Engineer: The target is a zinc-binding protein from an Actinomycetes bacterium: MIGVMPCSGACNVGQMSTKAVVESIRRRPGEIGFVCALGLPLQIPGIVKKAHENYTHHIAVNGCSVACATKALQSVGIEPEASLLVTEAICYEKNGDLTDETRLPELVDRVLAEVDAVATRRS

The starting antibody Fv, numbered sequentially along each chain, is: VH: QVQLQESGAELMKPGASVKLSCKTSGYTFTDDYMEWLKQRPGHGLEWVGEIDPQDGVIKYNEKFKGRATFTADTSSNMAYMQLSSLTTEDSAIYYCARDLIFDYPQIAYWGQGTSVTVSS VL: DIVMTQSPSSLSVSAGEKVTLSCKSSQSVRYPPTKEDYLAWYQQKPGQAPKLLIYGVSNRASGVPDRFTGSGSGTDFTLTISSVQAEDLAVYYCQNLVSSPYTFGAGTKLELK

Backbone model:
């Protein structure tokens, strides 16, 4: 199973990262999962153990260039195999509208393409 | 109150399959792992494996791999263990238990156990 | 597989005595990412399911009396009961929770004189 870590979502692209990961899970039942992102830098023992043991590979889906999802994984010794940046992946600007989902379908497709690429490299 | 209610005792013949159930209540079923454990008189406790009901990830003890199957039904808060190709060595009490892995790895809540007896 | 070795296999004591139960693991139970030792202790009374006493070497589970104390590190762990009560008649198990299979010791049976 591949772990796909979204951003916490304090902006449009952050919210879209979470929504896209959730939709990707729906489209790939049994193939994709994630843990509570805040639990990683907080070093919650069970969350850290799940992240290390339940997922063979990790993908980070970052809303913006701060790369919080990538940094959260790195904080517990996980290097994601891929780090997506939503603003670049779908060519869409960060803004403060938490309900802006304008290019969410494109983001879902991009996340799934990365999941499939990781699965192929590791098969 | 956290409760894990296991199914009733089973009398089985060698070669058969048994499906044990674990009904949970009093907590969010998908928050924690469900552990399955075996206890034979004179052999202590064995870990059979675990399932994460949130994403369906399963780990089996290699001793049971290929014979044990775990499932979880999040709509009914039920966990199941099926054990196939039964032998007399499978006669035991089987426990389901909740591991509070979200907080700290600890198998904190146990069902009452299901007795399985396999005899010819 | 991590082998958990408990000693003694049985122990007979009077109420009010202090007892110390040993658990040794064949390899470290330290989880490197968190640097925590994932070692648990259980009490099982006759006819009952196991009850968690201690997790993470020294943390008492909810409702566990102060007389139960866990300690140790690396591969050597102890459960201490400071003043044994009549209700402490049970088998005590330690368990590795660091890596699967999550193995148990064979148990220590505590009997009261």
């Amino acid at each position: 199973m591949i772990g796909v870590m979204p951003c916490s979502g304090a902006c449009n692209v952050g919210q879209m990262s979470t929504k896209a990961v959730v939709e990707s899970i729906r489209r790939r039942p049994g193939e994709i999962g994630f843990v509570c992102a805040l639990g990683l830098p907080l070093q919650i023992p069970g969350i850290v153990k799940k992240a290390h043991e339940n997922y063979t590979h990790h993908i980070a889906v970052n809303g913006c260039s701060v790369a919080c999802a990538t940094k959260a994984l790195q904080s517990v010794g996980i290097e994601p195999e891929a780090s997506l940046l939503v603003t670049e992946a779908i060519c869409y600007e960060k803004n403060g509208d938490l309900t802006d989902e304008t290019r969410l379908p494109e983001l879902v497709d991009r996340v799934l393409a990365e999941v499939d690429a990781v699965a192929t490299r590791r098969s | 109150q956290v409760q894990l209610q296991e199914s009733g005792a089973e009398l089985m013949k060698p070669g058969a399959s048994v499906k044990l159930s674990c009904k949970t209540s009093g907590y969010t079923f998908t928050d924690d792992y469900m552990e399955w454990l075996k206890q034979r008189p004179g052999h202590g406790l064995e870990w059979v494996g675990e399932i994460d009901p949130q994403d369906g990830v399963i780990k089996y003890n290699e001793k049971f791999k290929g014979r044990a199957t775990f499932t979880a039904d999040t709509s009914s808060n039920m966990a199941y263990m099926q054990l196939s190709s039964l032998t007399t060595e499978d006669s035991a009490i089987y426990y389901c238990a909740r591991d509070l892995i979200f907080d700290y790895p600890q198998i904190a809540y146990w069902g009452q156990g299901t007795s399985v007896t396999v005899s010819s | 597989d991590i082998v958990m070795t408990q000693s003694p296999s049985s122990l007979s004591v009077s109420a009010g005595e202090k007892v110390t139960l040993s658990c040794k693991s064949s390899q470290s139970v330290r989880y490197p990412p968190t640097k925590e030792d994932y070692l648990a202790w259980y009490q099982q009374k006759p006819g009952q399911a196991p009850k968690l006493l201690i997790y993470g070497v020294s943390n008492r589970a909810s409702g566990v009396p102060d007389r139960f104390t866990g300690s140790g590190s690396g591969t050597d762990f102890t459960l201490t009961i400071s003043s044994v009560q009549a209700e402490d008649l049970a088998v005590y198990y330690c368990q590795n929770l660091v890596s699967s299979p999550y193995t148990f010791g064979a148990g220590t049976k505590l009997e009261l004189k």

How does it sit?

Analyst: All structures and binding effects here are computed predictions, not laboratory measurements. I label binder residues VH or VL; unlabelled ones are the target's. The Fv mainly grips the helical stretch from P45 to N54. VH CDR3 covers P45, G46 and I47, while VH CDR1 and CDR2 meet the polar K50, E53 and N54. VL Y31, VL Y38, VL L97 and VL Y102 surround K49.

Engineer: What happens with VH D55→N, VL T34→W and VL L97→D?

Analyst: That is expected to be a much weaker binder. The original residues touch M1 and Y55, V48, and K49, respectively. The variant has no reliable placement on the target, so its contacts are unknown, and no single substitution can be blamed.

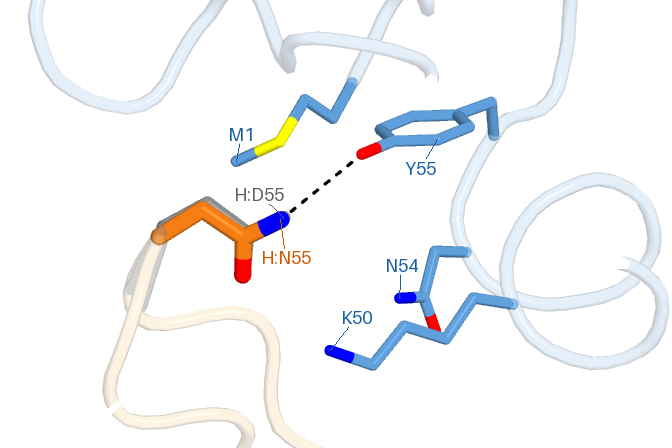
VH D55→N near target M1, K50, N54 and Y55, with the old side chain gray, the new one orange and target residues blue. Here and below, any dashes link polar atoms that lie close in one sampled model; only those that persist from model to model count as bonds in the text.

Engineer: And VH D52→V, VH Q54→E and VL L97→I?

Analyst: Again a much weaker binder is expected, with no dependable pose. Valine cannot keep the VH D52 salt bridge to K50, but the hydrogen-bonding VH Q54 and the VL residue beside K49 change too. The start remains the working design.

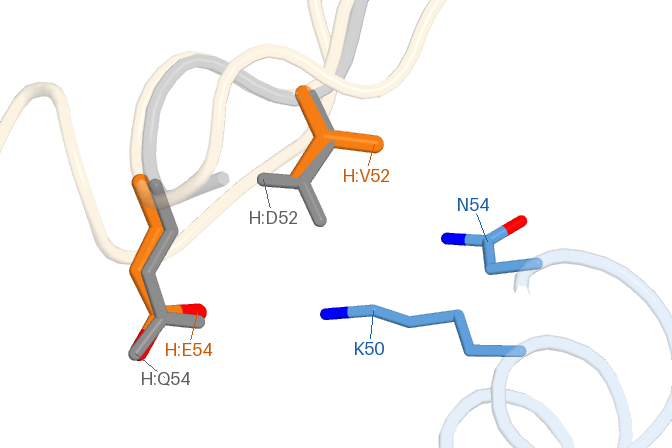
VH D52→V and VH Q54→E near target K50 and N54.

Engineer: What about VH P105→I?

Analyst: Predicted binding is about the same, so proline stays. Isoleucine rests against P45, G46 and K49 just as proline does, suggesting that the ring itself is dispensable.

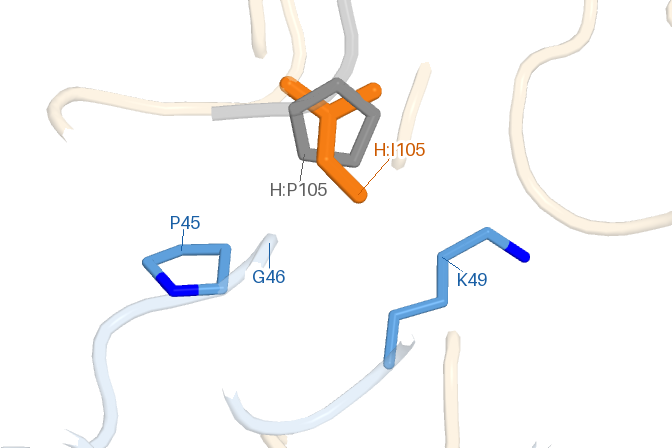
VH P105→I with target P45, G46 and K49.

Engineer: How does VH F102→K fare?

Analyst: It is expected to be a stronger binder and becomes the working design. Phenylalanine lies against I47, whereas lysine only grazes I44 and I47, so the contacts don't explain the gain.

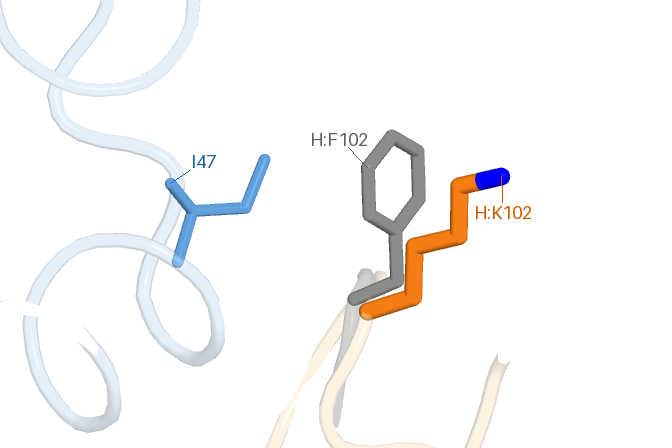
VH F102→K beside target I47.

Engineer: And VH K59→R?

Analyst: A stronger binder is expected, and arginine is kept. Lysine forms a salt bridge with E53 but sits near the likewise positive K49. Arginine instead hydrogen-bonds to N54 and the E53 backbone, while VL Y31 loses E53. Less repulsion and the new hydrogen bonds may account for the gain.

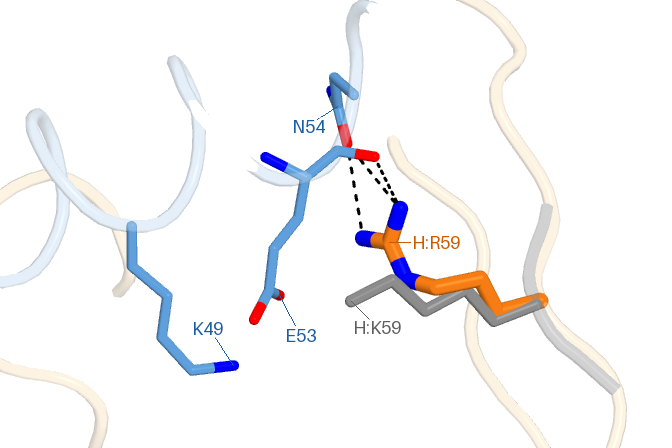
VH K59→R with target K49, E53 and N54.

Engineer: This round combines VH Y33→K, VH D55→E and VL E36→Y.

Analyst: The result is expected to be a stronger binder, and all three carry forward. VL Y36 lies against P45, where glutamate had no stable contact; aromatic rings often pair well with proline. VH K33 keeps the hydrogen bond to N54 but gives up tyrosine's packing against K50. VH E55 preserves aspartate's contacts with M1, K50, N54 and Y55. Elsewhere, VH R59 gains a salt bridge to E53, while VH D52 and VH Q54 lose their bonds to K50. This round cannot apportion the credit.

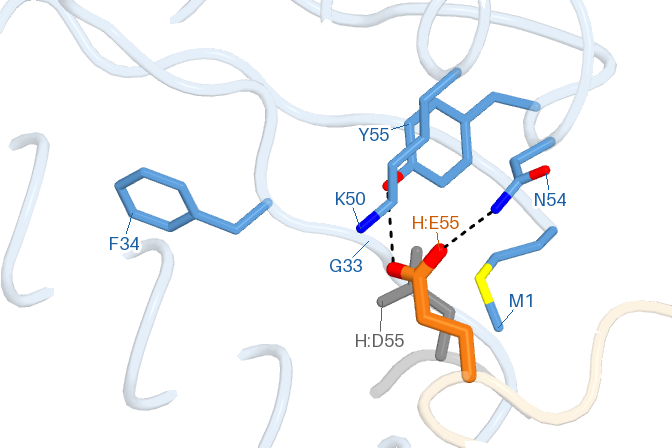
VH D55→E among target M1, K50, N54 and Y55.

Engineer: What does VL Y38→T do?

Analyst: It is expected to give a weaker binder, so tyrosine stays. The ring presses against P45 and K49, and tyrosine also hydrogen-bonds to the P45 backbone. Threonine, presumably too short, makes no lasting contact.

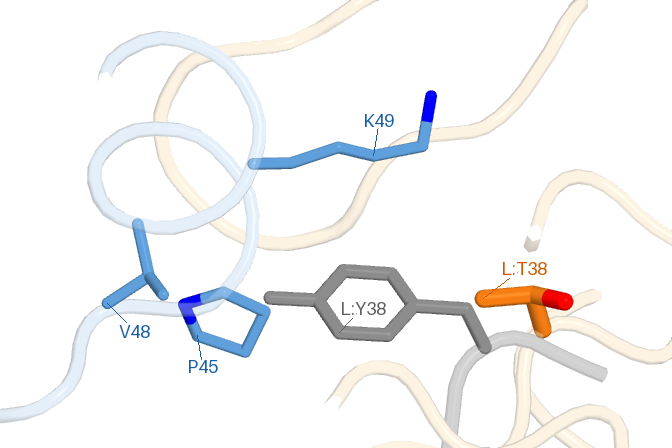
VL Y38→T with target P45, V48 and K49.

Engineer: And VH Y104→R?

Analyst: Expected binding hardly moves, and the substitution is not kept. Arginine covers P45 as tyrosine does, plausibly through its long aliphatic stem, although VH K33 loses its bond to N54.

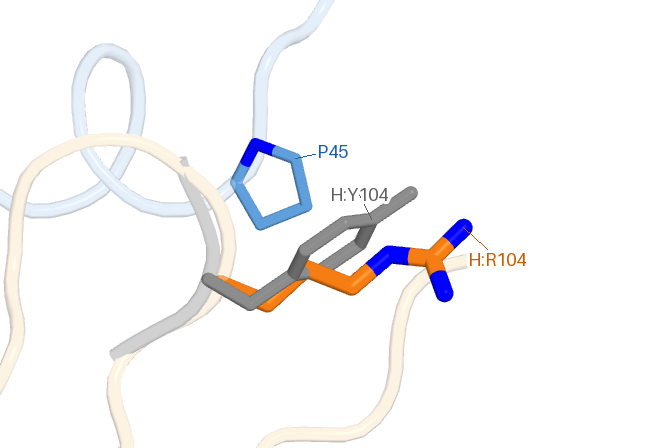
VH Y104→R beside target P45.

Engineer: What about VH E55→M, VH Y104→W and VL Y31→R?

Analyst: Together they are expected to make a much weaker binder. Methionine still touches Y55 but loses glutamate's salt bridge and hydrogen bonds. Tryptophan stays on P45. Arginine trades packing against V48 and K49 for a salt bridge to E53, and the VL L97 backbone releases K49. Any of these losses could contribute, and the working design stands.

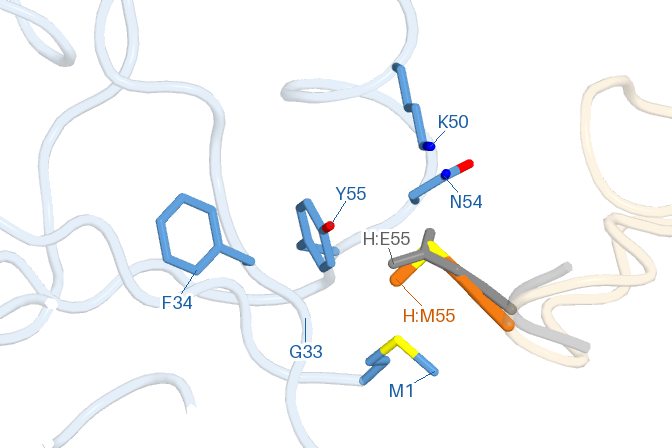
VH E55→M among target M1, K50, N54 and Y55.

Engineer: Then VH E50→N, VH D52→R and VH E55→D?

Analyst: A weaker binder is expected, so none is kept. Asparagine removes a negative charge near E53, and arginine retains the hydrogen bond to N54. But VH D55 holds none of glutamate's contacts, and VH V57 leaves M1 and N54. Aspartate makes those contacts in an earlier design, so its shorter reach is unlikely to be the whole explanation.

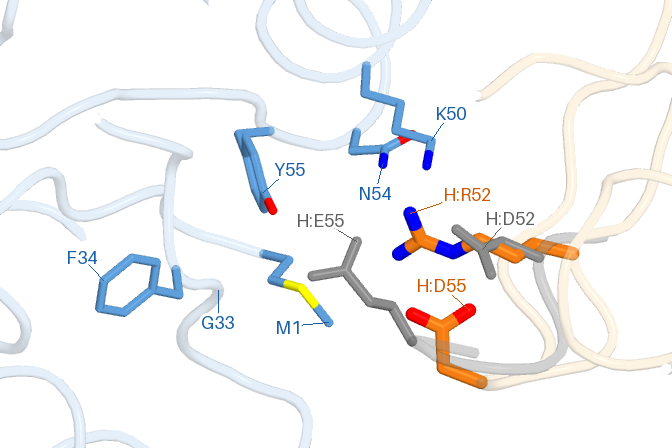
VH E55→D and VH D52→R near target M1, K50, N54 and Y55.

Engineer: How about VL Y36→V alone?

Analyst: That is expected to be a much weaker binder, and tyrosine remains. Valine loses P45, while nearby VL P33 and VL T34 come away from S75 and V76. VH E55 also loses its salt bridge. The ring may help seat the whole VL CDR1 loop.

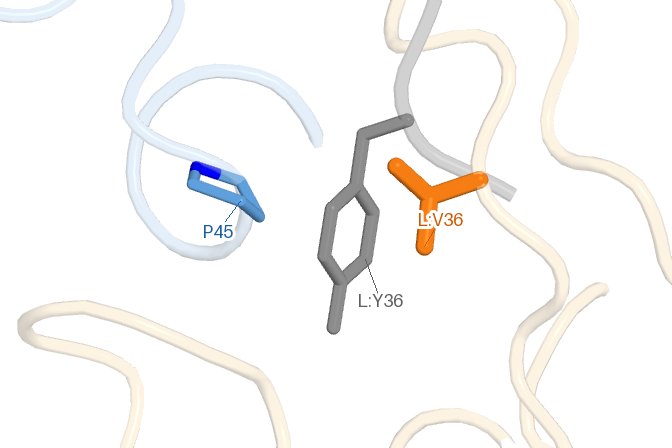
VL Y36→V beside target P45.

Engineer: What follows from VH R59→K, VH P105→V and VL S100→Y?

Analyst: The variant is expected to be a weaker binder and is set aside. Lysine bonds to the E53 backbone without arginine's salt bridge, and valine keeps K49 but loses P45 and G46. Tyrosine's fuller contact with E53 apparently does not compensate.

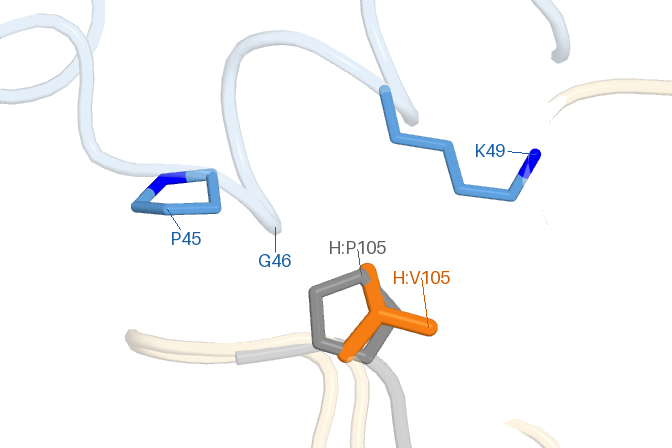
VH P105→V with target P45, G46 and K49.

Engineer: And VH D103→Q?

Analyst: A much weaker binder is expected, so aspartate stays. Both residues make the same backbone-to-backbone hydrogen bond with G46, so the direct contact doesn't explain it. VL loses packing against S75, V76 and E53, which might mean that aspartate supports a loop shape that positions the Fv.

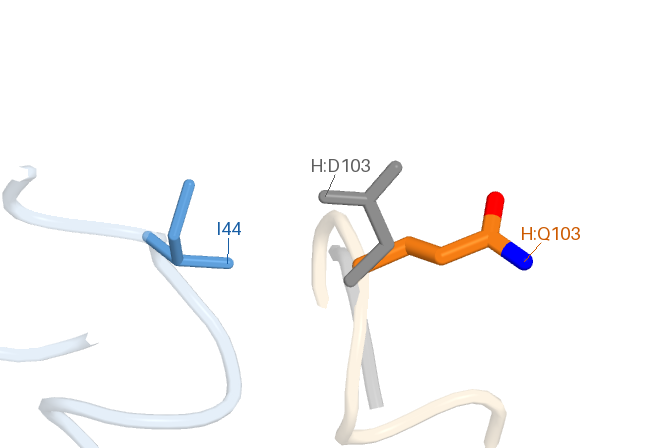
VH D103→Q near target I44.

Engineer: What about the reversal, VH K102→F?

Analyst: Predicted binding is essentially unchanged, and lysine stays. Either side chain only brushes I44, G46 and I47. Lysine's earlier advantage thus seems to depend on the surrounding design.

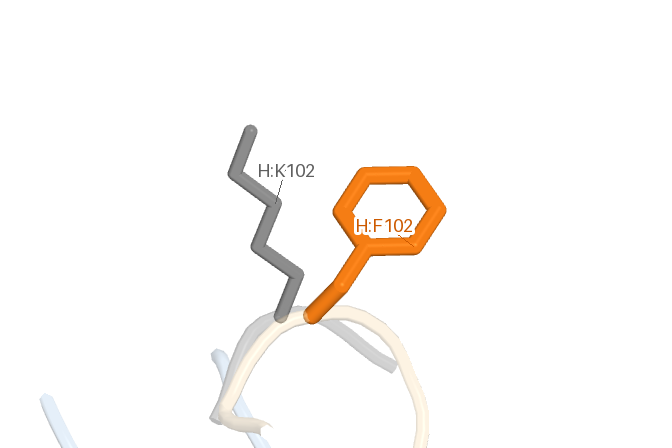
VH K102→F, with no target residue close enough to draw.

Engineer: And VH D52→L?

Analyst: It is expected to be a comparable binder and is not adopted. Aspartate's hydrogen bond to N54 gives way to a glancing touch, and VH K33 and VH E55 lose hydrogen bonds to N54 and Y55, respectively. These bonds appear dispensable here.

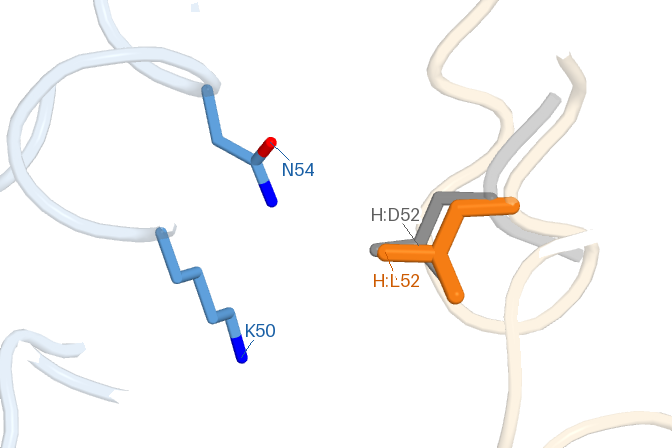
VH D52→L near target K50 and N54.

Engineer: What of VH E50→K, VH I101→V and VH D103→P?

Analyst: That combination is expected to be a much weaker binder and is dropped. The new lysine replaces repulsion from E53 with a salt bridge, but approaches the positive K49, and VH R59 loses E53. Valine rests against G46, which isoleucine only skims, and proline keeps the backbone bond to it. Losing VH D103 is a plausible cause, given the glutamine result, but this round does not isolate it.

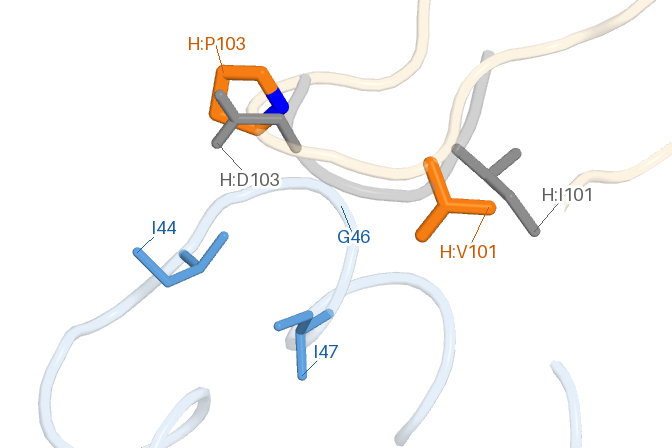
VH D103→P and VH I101→V with target I44, G46 and I47.

Engineer: Which design comes out best overall?

Analyst: The one carrying VH Y33→K, VH D55→E, VH K59→R, VH F102→K and VL E36→Y. It is expected to be a much stronger binder than the start, with moderate confidence in the modelled interface. Its sequence is: VH: QVQLQESGAELMKPGASVKLSCKTSGYTFTDDKMEWLKQRPGHGLEWVGEIDPQEGVIRYNEKFKGRATFTADTSSNMAYMQLSSLTTEDSAIYYCARDLIKDYPQIAYWGQGTSVTVSS VL: DIVMTQSPSSLSVSAGEKVTLSCKSSQSVRYPPTKYDYLAWYQQKPGQAPKLLIYGVSNRASGVPDRFTGSGSGTDFTLTISSVQAEDLAVYYCQNLVSSPYTFGAGTKLELK

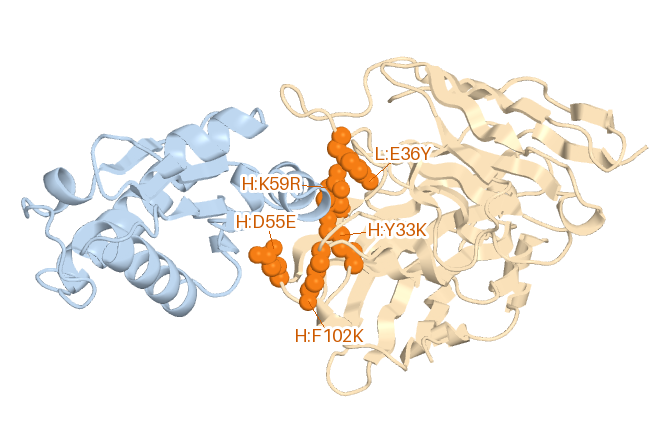
The final complex, with the target pale blue, the binder pale orange and side chains that differ from the start as orange spheres.

Engineer: What does this target want from a binder?

Analyst: The predictions most clearly favor tyrosines at VL 36 and VL 38 against P45, and aspartate at VH 103 beside G46. They also favor arginine at VH 59 facing E53 and, judging only from combined substitutions, glutamate at VH 55 for K50, N54 and Y55. There is more freedom at VH 52, VH 102, VH 104 and VH 105, where leucine, phenylalanine, arginine and isoleucine, respectively, can leave predicted binding about level. Avoid shrinking those two VL tyrosines or replacing VH D103, and don't judge a substitution by a new salt bridge alone, since several variants gain one and are still expected to be weaker binders.